The starting design is a 92-residue minibinder that lays a four-stranded sheet across the helices of its target, a nucleotidyl transferase of the AbiEii/AbiGii toxin family from Sphingomonadales. All structures and binding effects here are computed, and none has been measured.

Target sequence: MTEVPTLAVARTFWEKVTILHALHHNGKLREGMSRHYYDVLMLDQAGITNEAMGRIDLLEQVVHNKSLMFADRSASYDTAVVGTLRLSPDGATWEKLERDYGAMSEMFMAAPPKFEALMKGLAAIEGTINGR

Starting binder: GRRPYYLSVFSFRDGGPTTWIFQFGPHHNLPSDAAELEAEAKKFFKEKVNKDLEVSVVETEKGTKFLIIESKKPISEKKILEAAKKFLKKLQ

A model of the two together, with the target as the first chain:
């Protein structure tokens, strides 16, 4: 009945990656959403990227569900596939994201990376998942 | 500092369980044995929140532990987060 717990973590990785992808394309940043960028980096440091890359079907399921739930072409879900995923914000969103990240002391209950290091880490993850 | 990380809630549209995932950091004072942490979490969350919860702990090759809580019935995000805070406090 219930899925194996290890699959839940890999699915969570893809859930958050697709949030970052949508934000890259539509810039619809809301307060607190910078946490998703941090979470993807933390999942990667825990070794989850490799687990998730072994389960591309979970990415497909997540994208399928979000496409049905949110008929929002600005999110570019048709490009949310290995090879064209975007984890970094576009230039118009960058500064707003940086301010949101700096204000989130309650969400970062440990010393988080500086925003520049976070973005560098996400660019590296993007390269990994897209085969670059 | 001693701090929890947590991950977002997700569920599938076709009525799948609601899942909460909490990632522990290396600075947390946890039982070294993942099975012991799981047993403690099962007792706590089933007693304090809902006895029908599915509770498990997984550990990656890098030693990172995740607490995974699945529920067939909706539980508010506020309720599950408050329970998680109390659980971490109890482990101290």
């Amino acid at each position: 009945m219930t899925e194996v717990p290890t699959l839940a973590v890999a699915r969570t990785f893809w859930e958050k990656v697709t949030i970052l992808h949508a934000l890259h394309h539509n810039g619809k940043l809301r307060e607190g959403m910078s946490r998703h960028y941090y979470d993807v980096l933390m999942l990667d440091q825990a070794g989850i990227t490799n687990e998730a890359m072994g389960r591309i079907d979970l990415l497909e399921q997540v994208v399928h569900n979000k496409s049905l739930m949110f008929a929002d072409r600005s999110a570019s879900y048709d490009t949310a596939v290995v090879g064209t995923l975007r984890l970094s914000p576009d230039g118009a969103t960058w500064e707003k994201l940086e301010r949101d990240y700096g204000a989130m002391s309650e969400m970062f209950m440990a010393a988080p990376p500086k925003f520049e290091a976070l973005m560098k880490g996400l660019a590296a993850i993007e390269g990994t998942i897209n085969g670059r | 500092g001693r701090r929890p990380y947590y991950l977002s809630v997700f569920s599938f549209r076709d009525g799948g369980p609601t899942t909460w995932i909490f990632q522990f950091g290396p600075h947390h004072n946890l039982p070294s044995d993942a099975a012991e942490l799981e047993a403690e979490a099962k007792k706590f969350f089933k007693e304090k929140v809902n006895k029908d919860l599915e509770v498990s702990v997984v550990e990656t090759e890098k030693g990172t532990k995740f607490l995974i809580i699945e529920s067939k019935k909706p539980i508010s995000e506020k309720k599950i987060l408050e329970a998680a805070k109390k659980f971490l406090k109890k482990l101290q």

On strand 1, binder Y5 meets target Y38, and binder L7 meets target K16, D39 and L43. Strand 2 sets I21 against target A8 and V9. From strands 3 and 4, V58 and I68 flank target P5, while F66 rests among target V9, L43, A46 and I48. Each step alters the template, the best design so far.

What happens with S8A and E70F? Binder S8 grazes target T12 and K16, and E70 has no steady partner. The pair is predicted to be harmless, ranking about level, and the template stays. F70 reaches target M1, but covering a probably mobile chain end may be worth little.

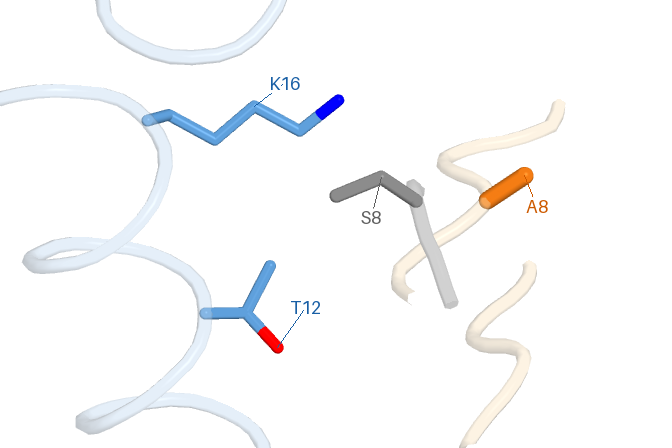
S8A near target T12 and K16, with the old side chain gray, the new one orange and target residues blue. These views use one predicted model apiece and draw its polar contacts as dashes; the text counts only contacts that most of the models share.

How do T19I and I21F fare on strand 2? T19 brushes target A8, and I21 sits against A8 and V9. The variant ranks lower, with no reliable docking prediction. Extra bulk may hold the sheet away from the helix.

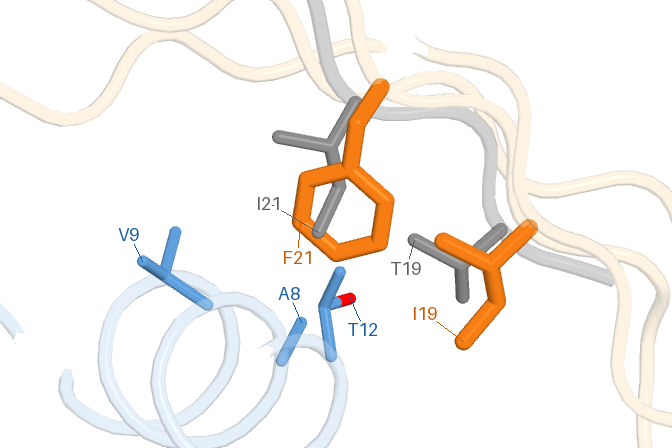
I21F and T19I beside target A8, V9 and T12.

Can strand 1 take the charges of L7R and F10D? Binder L7 lies against target K16, D39 and L43, while F10 skims E15. The result is a predicted loss. The binder shifts, R7 finds no lasting partner, and D10 sits near the acidic target E15. Lost leucine packing and charge repulsion could both contribute.

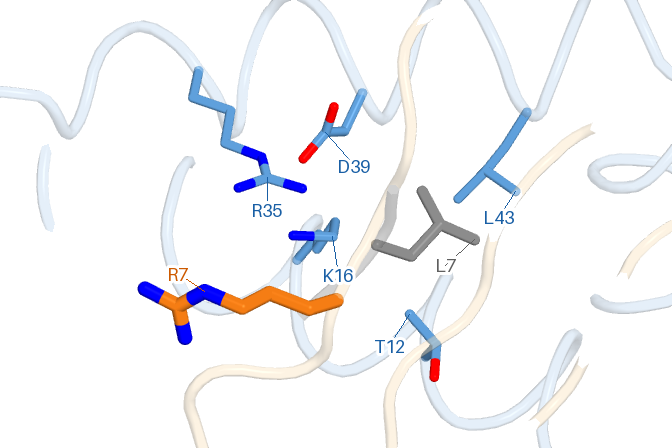
L7R with target K16, R35, D39 and L43.

What about F12T with I21W? Loop residue F12 only grazes target N65, while I21 covers target A8 and V9. This step ranks far lower, and its placement is uncertain. Both aromatics tried at 21 accompany an unresolved complex, suggesting limited room, though neither comes alone.

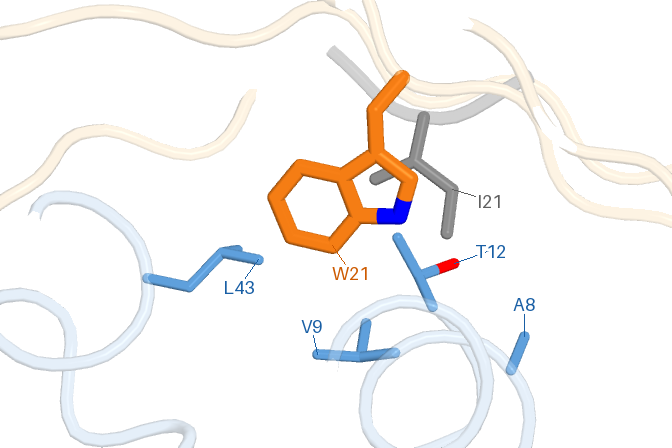
I21W among target A8, V9, T12 and L43.

Do valines suit strand 4, as in T64V and I68V? T64 touches target A46, and I68 touches target P5. The pair is predicted to be advantageous and becomes the template. The partners are unchanged, so contacts alone don't explain it. Valine favors strands and may fit these small nonpolar residues more neatly.

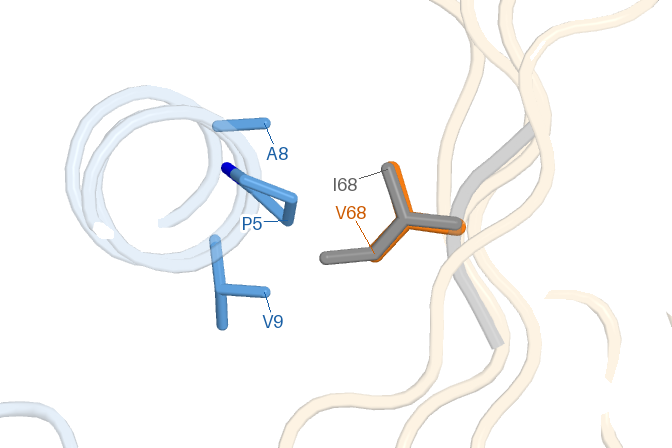
I68V next to target P5, A8 and V9.

What comes of I21V and V58L? I21 contacts target A8 and V9, and V58 contacts P5 and T6. A large predicted gain follows, and both changes are kept. V21 now touches only A8, while L58 spans P5 and V9. The binder shifts, letting its Y6 meet target Y38 and F108 and hydrogen bond to D39. Shortening one side chain while extending the other plausibly seats the helix better.

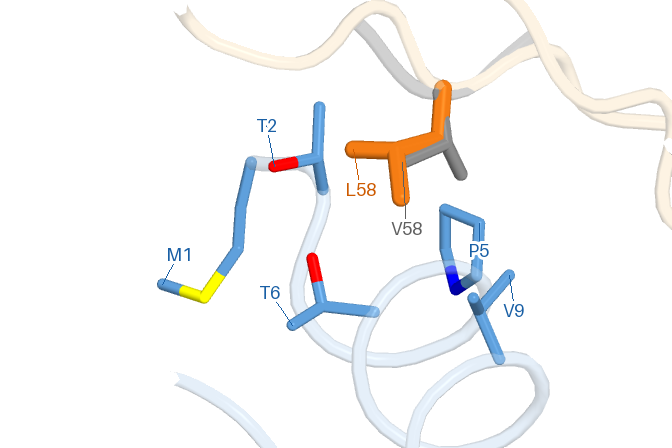
V58L with target P5, T6 and V9.

Where do T19V, Q23M and F87L lead? T19 brushes target A8, Q23 lies on target M42 and hydrogen bonds to its backbone, and F87, in helix 2, makes no steady target contact. The trio ranks higher and is carried forward. M23 trades the hydrogen bond for packing against M42 and M109, a plausible match of flexible nonpolar chains. As the binder shifts again, Y5 takes over from Y6 at target Y38 and D39. No single change can claim the credit.

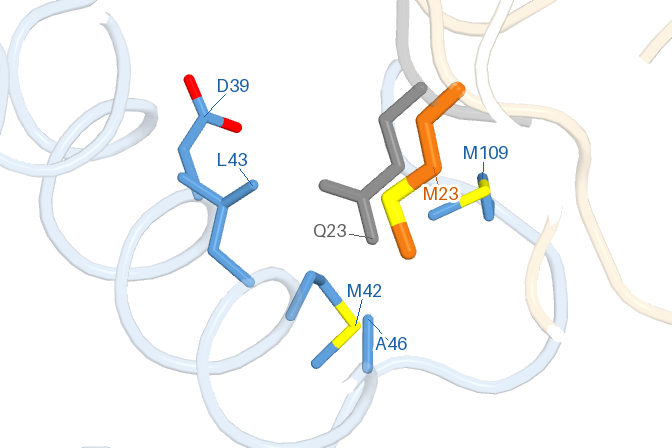
Q23M among target M42, L43, A46 and M109.

How does the template respond to Y5L, F10N and S56G? Y5 nestles against target Y38, D39 and M109, hydrogen bonding to D39. F10 covers target A8 and R11, and S56 meets P5. The combination is predicted to be harmful. L5 loses steady contact and G56 scarcely reaches P5. A new hydrogen bond from N10 to target T12 apparently cannot compensate.

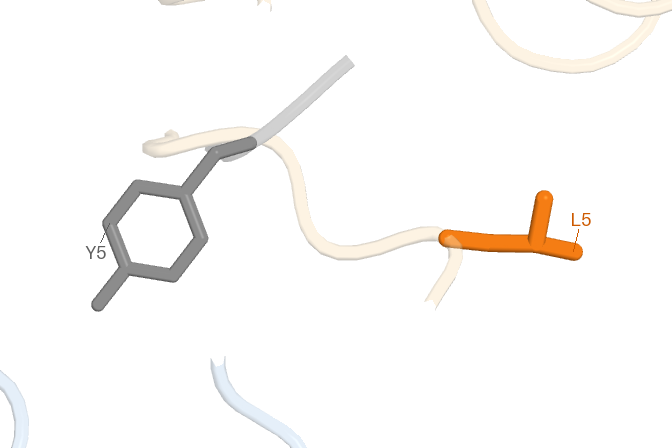
Y5L, with the old binder laid onto the new pose and no target residue close enough to draw.

What do F12Y and F24W do in the loops? F12 now lies against target L7, A8 and R11, while F24 grazes target M109. They are predicted to be tolerated, with no clear change in rank, so the template stands. Y12 keeps L7 and R11 and hydrogen bonds to R11 and the A8 backbone, while W24 has no steady partner. Retaining the ring at 12 may be what counts.

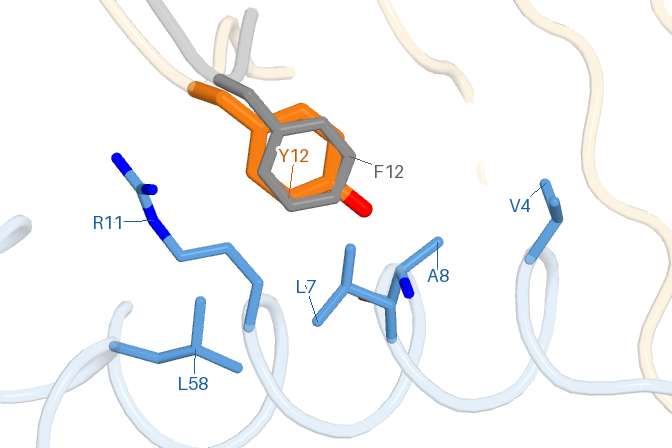
F12Y near target L7, A8 and R11.

Could the polar pair Y5R and F66Q serve? Y5 bonds to target D39 beside Y38 and M109, and F66 sits among target V9, L43, A46 and I48. The predicted loss is large, and no dependable pose emerges. Arginine could in principle pair with D39, but two well-packed rings disappear, and glutamine seems ill suited to such a greasy patch.

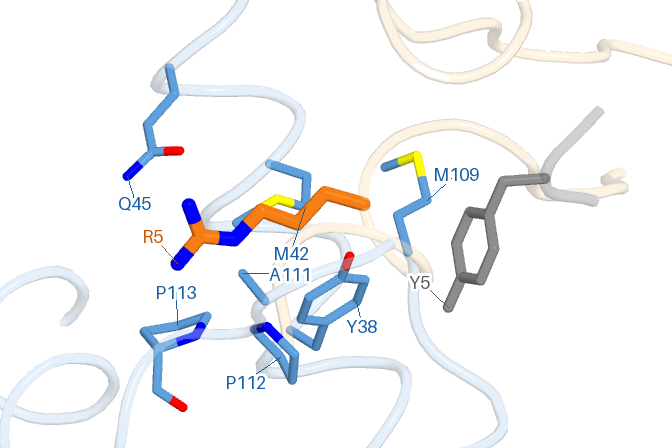
Y5R laid onto the earlier design's pose, near target Y38, M42 and M109.

What follows from Y5H, M23F and E70Y? Y5 holds target Y38, D39 and M109, M23 joins M42 and M109, and E70 skims V4. The variant ranks far lower. In a shifted pose, H5 keeps only Y38, F23 swaps M109 for L43, and Y70 rests on V4. Losing hold of D39 and M109 is a likely cost.

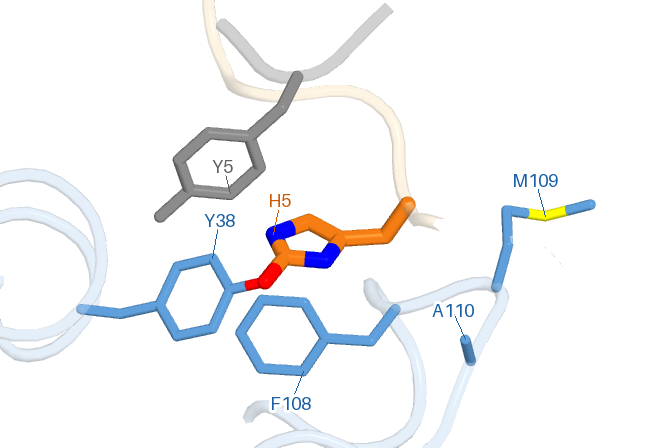
Y5H with target Y38, F108 and M109, the old binder laid onto the new pose.

How about Y5V, F10Y and L58Q? Y5 occupies the site at target D39, F10 covers target A8 and R11, and L58 spans P5 and V9. Together they are predicted to be damaging. The binder moves and forms new hydrogen bonds: V5 to target M107 through their backbones, Y10 to E15, and Q58 to the P5 backbone. These seem a poor exchange for the lost contacts with D39 and V9.

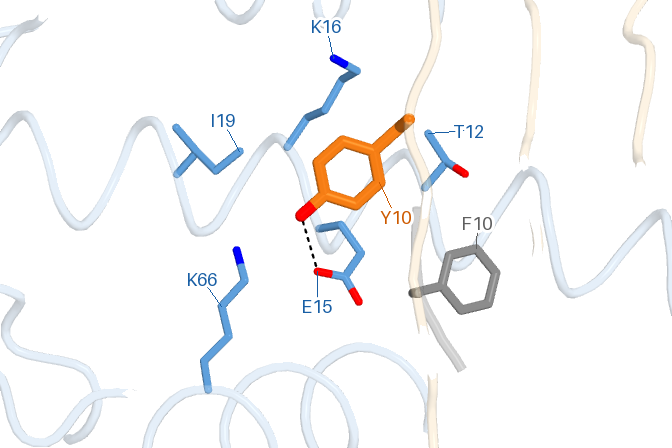
F10Y near target T12, E15, K16 and I19, the old binder laid onto the new pose.

What is the effect of Y5F with V68N? Y5 offers its hydroxyl to target D39, and V68 touches target P5 and A8. This step brings a large predicted loss. F5, lacking the hydroxyl, merely brushes M109, and N68 bonds to the P5 backbone in place of nonpolar packing. Either change could be responsible.

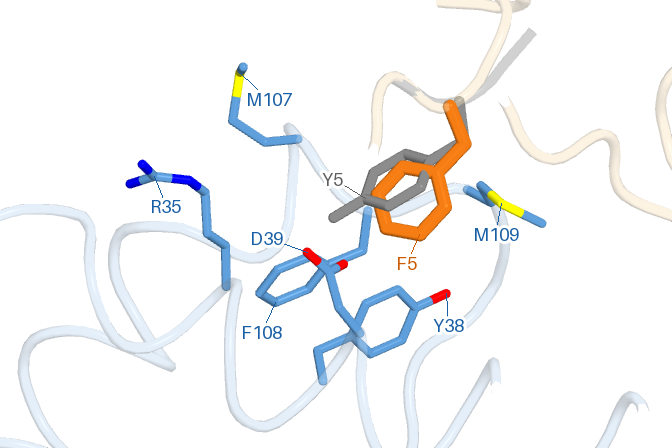
Y5F beside target Y38, D39 and M109.

Is there room for Y5W, F10V and T60M? Y5 sits at target Y38, D39 and M109, and F10 at A8 and R11. T60 rests on target A46 and bonds to its backbone. The design ranks far lower. W5 still hydrogen bonds to D39 but trades M109 for M107 and F108. V10 keeps only R11, and M60 leaves A46 for I48 and E51. A bond to D39 thus appears insufficient without the surrounding fit.

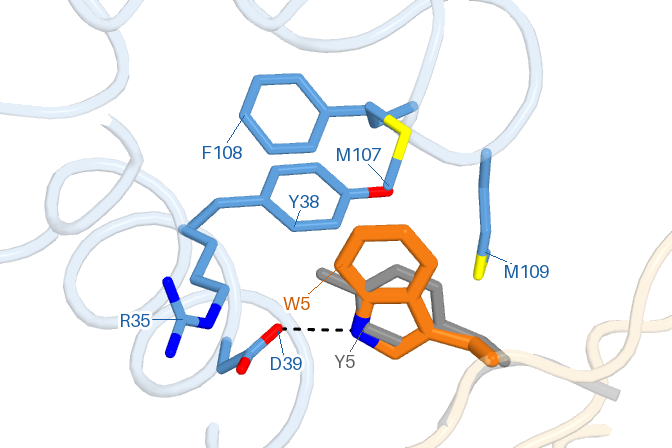
Y5W among target Y38, D39, M107, F108 and M109.

What if M23F comes with F24M and E70T? M23 contacts target M42 and M109, while F24 and E70 only skim M109 and V4, respectively. The set is predicted to be harmful. F23 keeps both methionines and the other two lose marginal touches, so the contacts explain little. A rigid ring may fit less comfortably at 23.

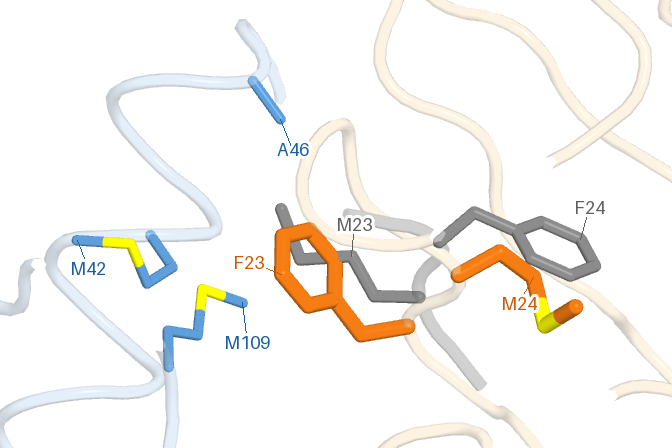
M23F and F24M near target M42, A46 and M109.

Do G25D and K62Q matter? Both lie in loops, G25 grazing target M109 and K62 resting on target A46. The ranking holds about steady, and neither is adopted. D25 meets M109 and bonds to the A110 backbone, while Q62 keeps A46. Such bonds at the rim may gain little over bonds to water.

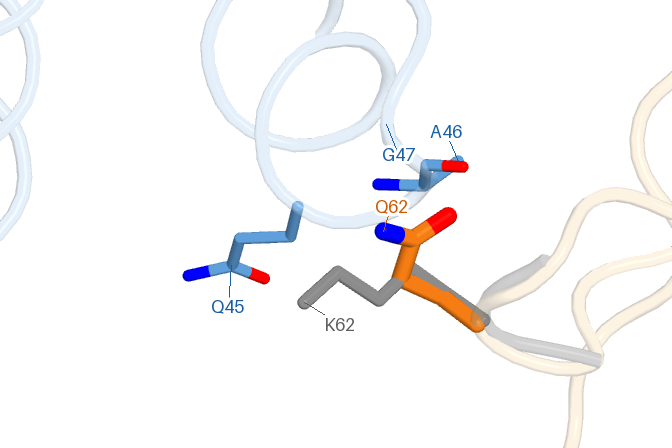
K62Q alongside target Q45, A46 and G47.

And F12V with M23F? Binder F12 covers target L7, A8 and R11, and M23 lies against M42 and M109. The pair is predicted to be very damaging. V12 barely reaches R11, while F23 retains both partners. The lost ring at 12 is a likely cause, though every variant carrying M23F also ranks lower.

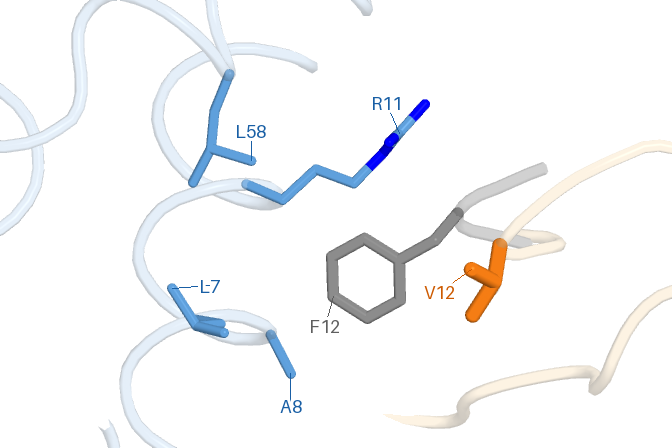
F12V near target L7, A8 and R11.

The best design overall carries T19V, I21V, Q23M, V58L, T64V, I68V and F87L. It ranks far higher than the start, and its interface is predicted with confidence.

Final binder: GRRPYYLSVFSFRDGGPTVWVFMFGPHHNLPSDAAELEAEAKKFFKEKVNKDLEVSVLETEKGVKFLVIESKKPISEKKILEAAKKLLKKLQ

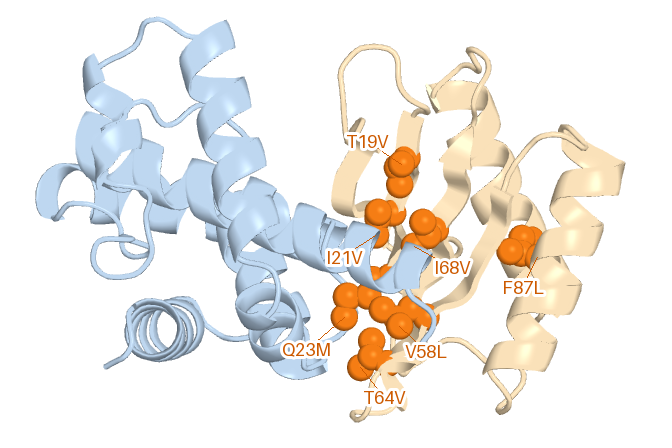
The final complex, with the target pale blue, the binder pale orange and side chains that differ from the start as orange spheres.

The predictions favor a closely fitted, mostly nonpolar sheet. Against target P5, A8 and V9, they prefer valine at binder 21 and 68 and leucine at 58. Binder F66 covers the patch at target L43 and I48, with T60 and V64 at target A46. Flexible methionine at binder 23 suits target M42 and M109, and rings at binder 10 and 12 cover target A8 and R11. On strand 1, L7 meets target D39 and K16, while Y5 combines packing on target Y38 and M109 with a hydrogen bond to D39.

Because changes come in groups, individual preferences remain inferences. The predictions argue against replacing binder Y5, putting aromatics at 21 or 23, shrinking 10 or 12, and placing polar side chains at 7, 58, 66 or 68. Extra hydrogen bonds at the edges bring no clear predicted gain.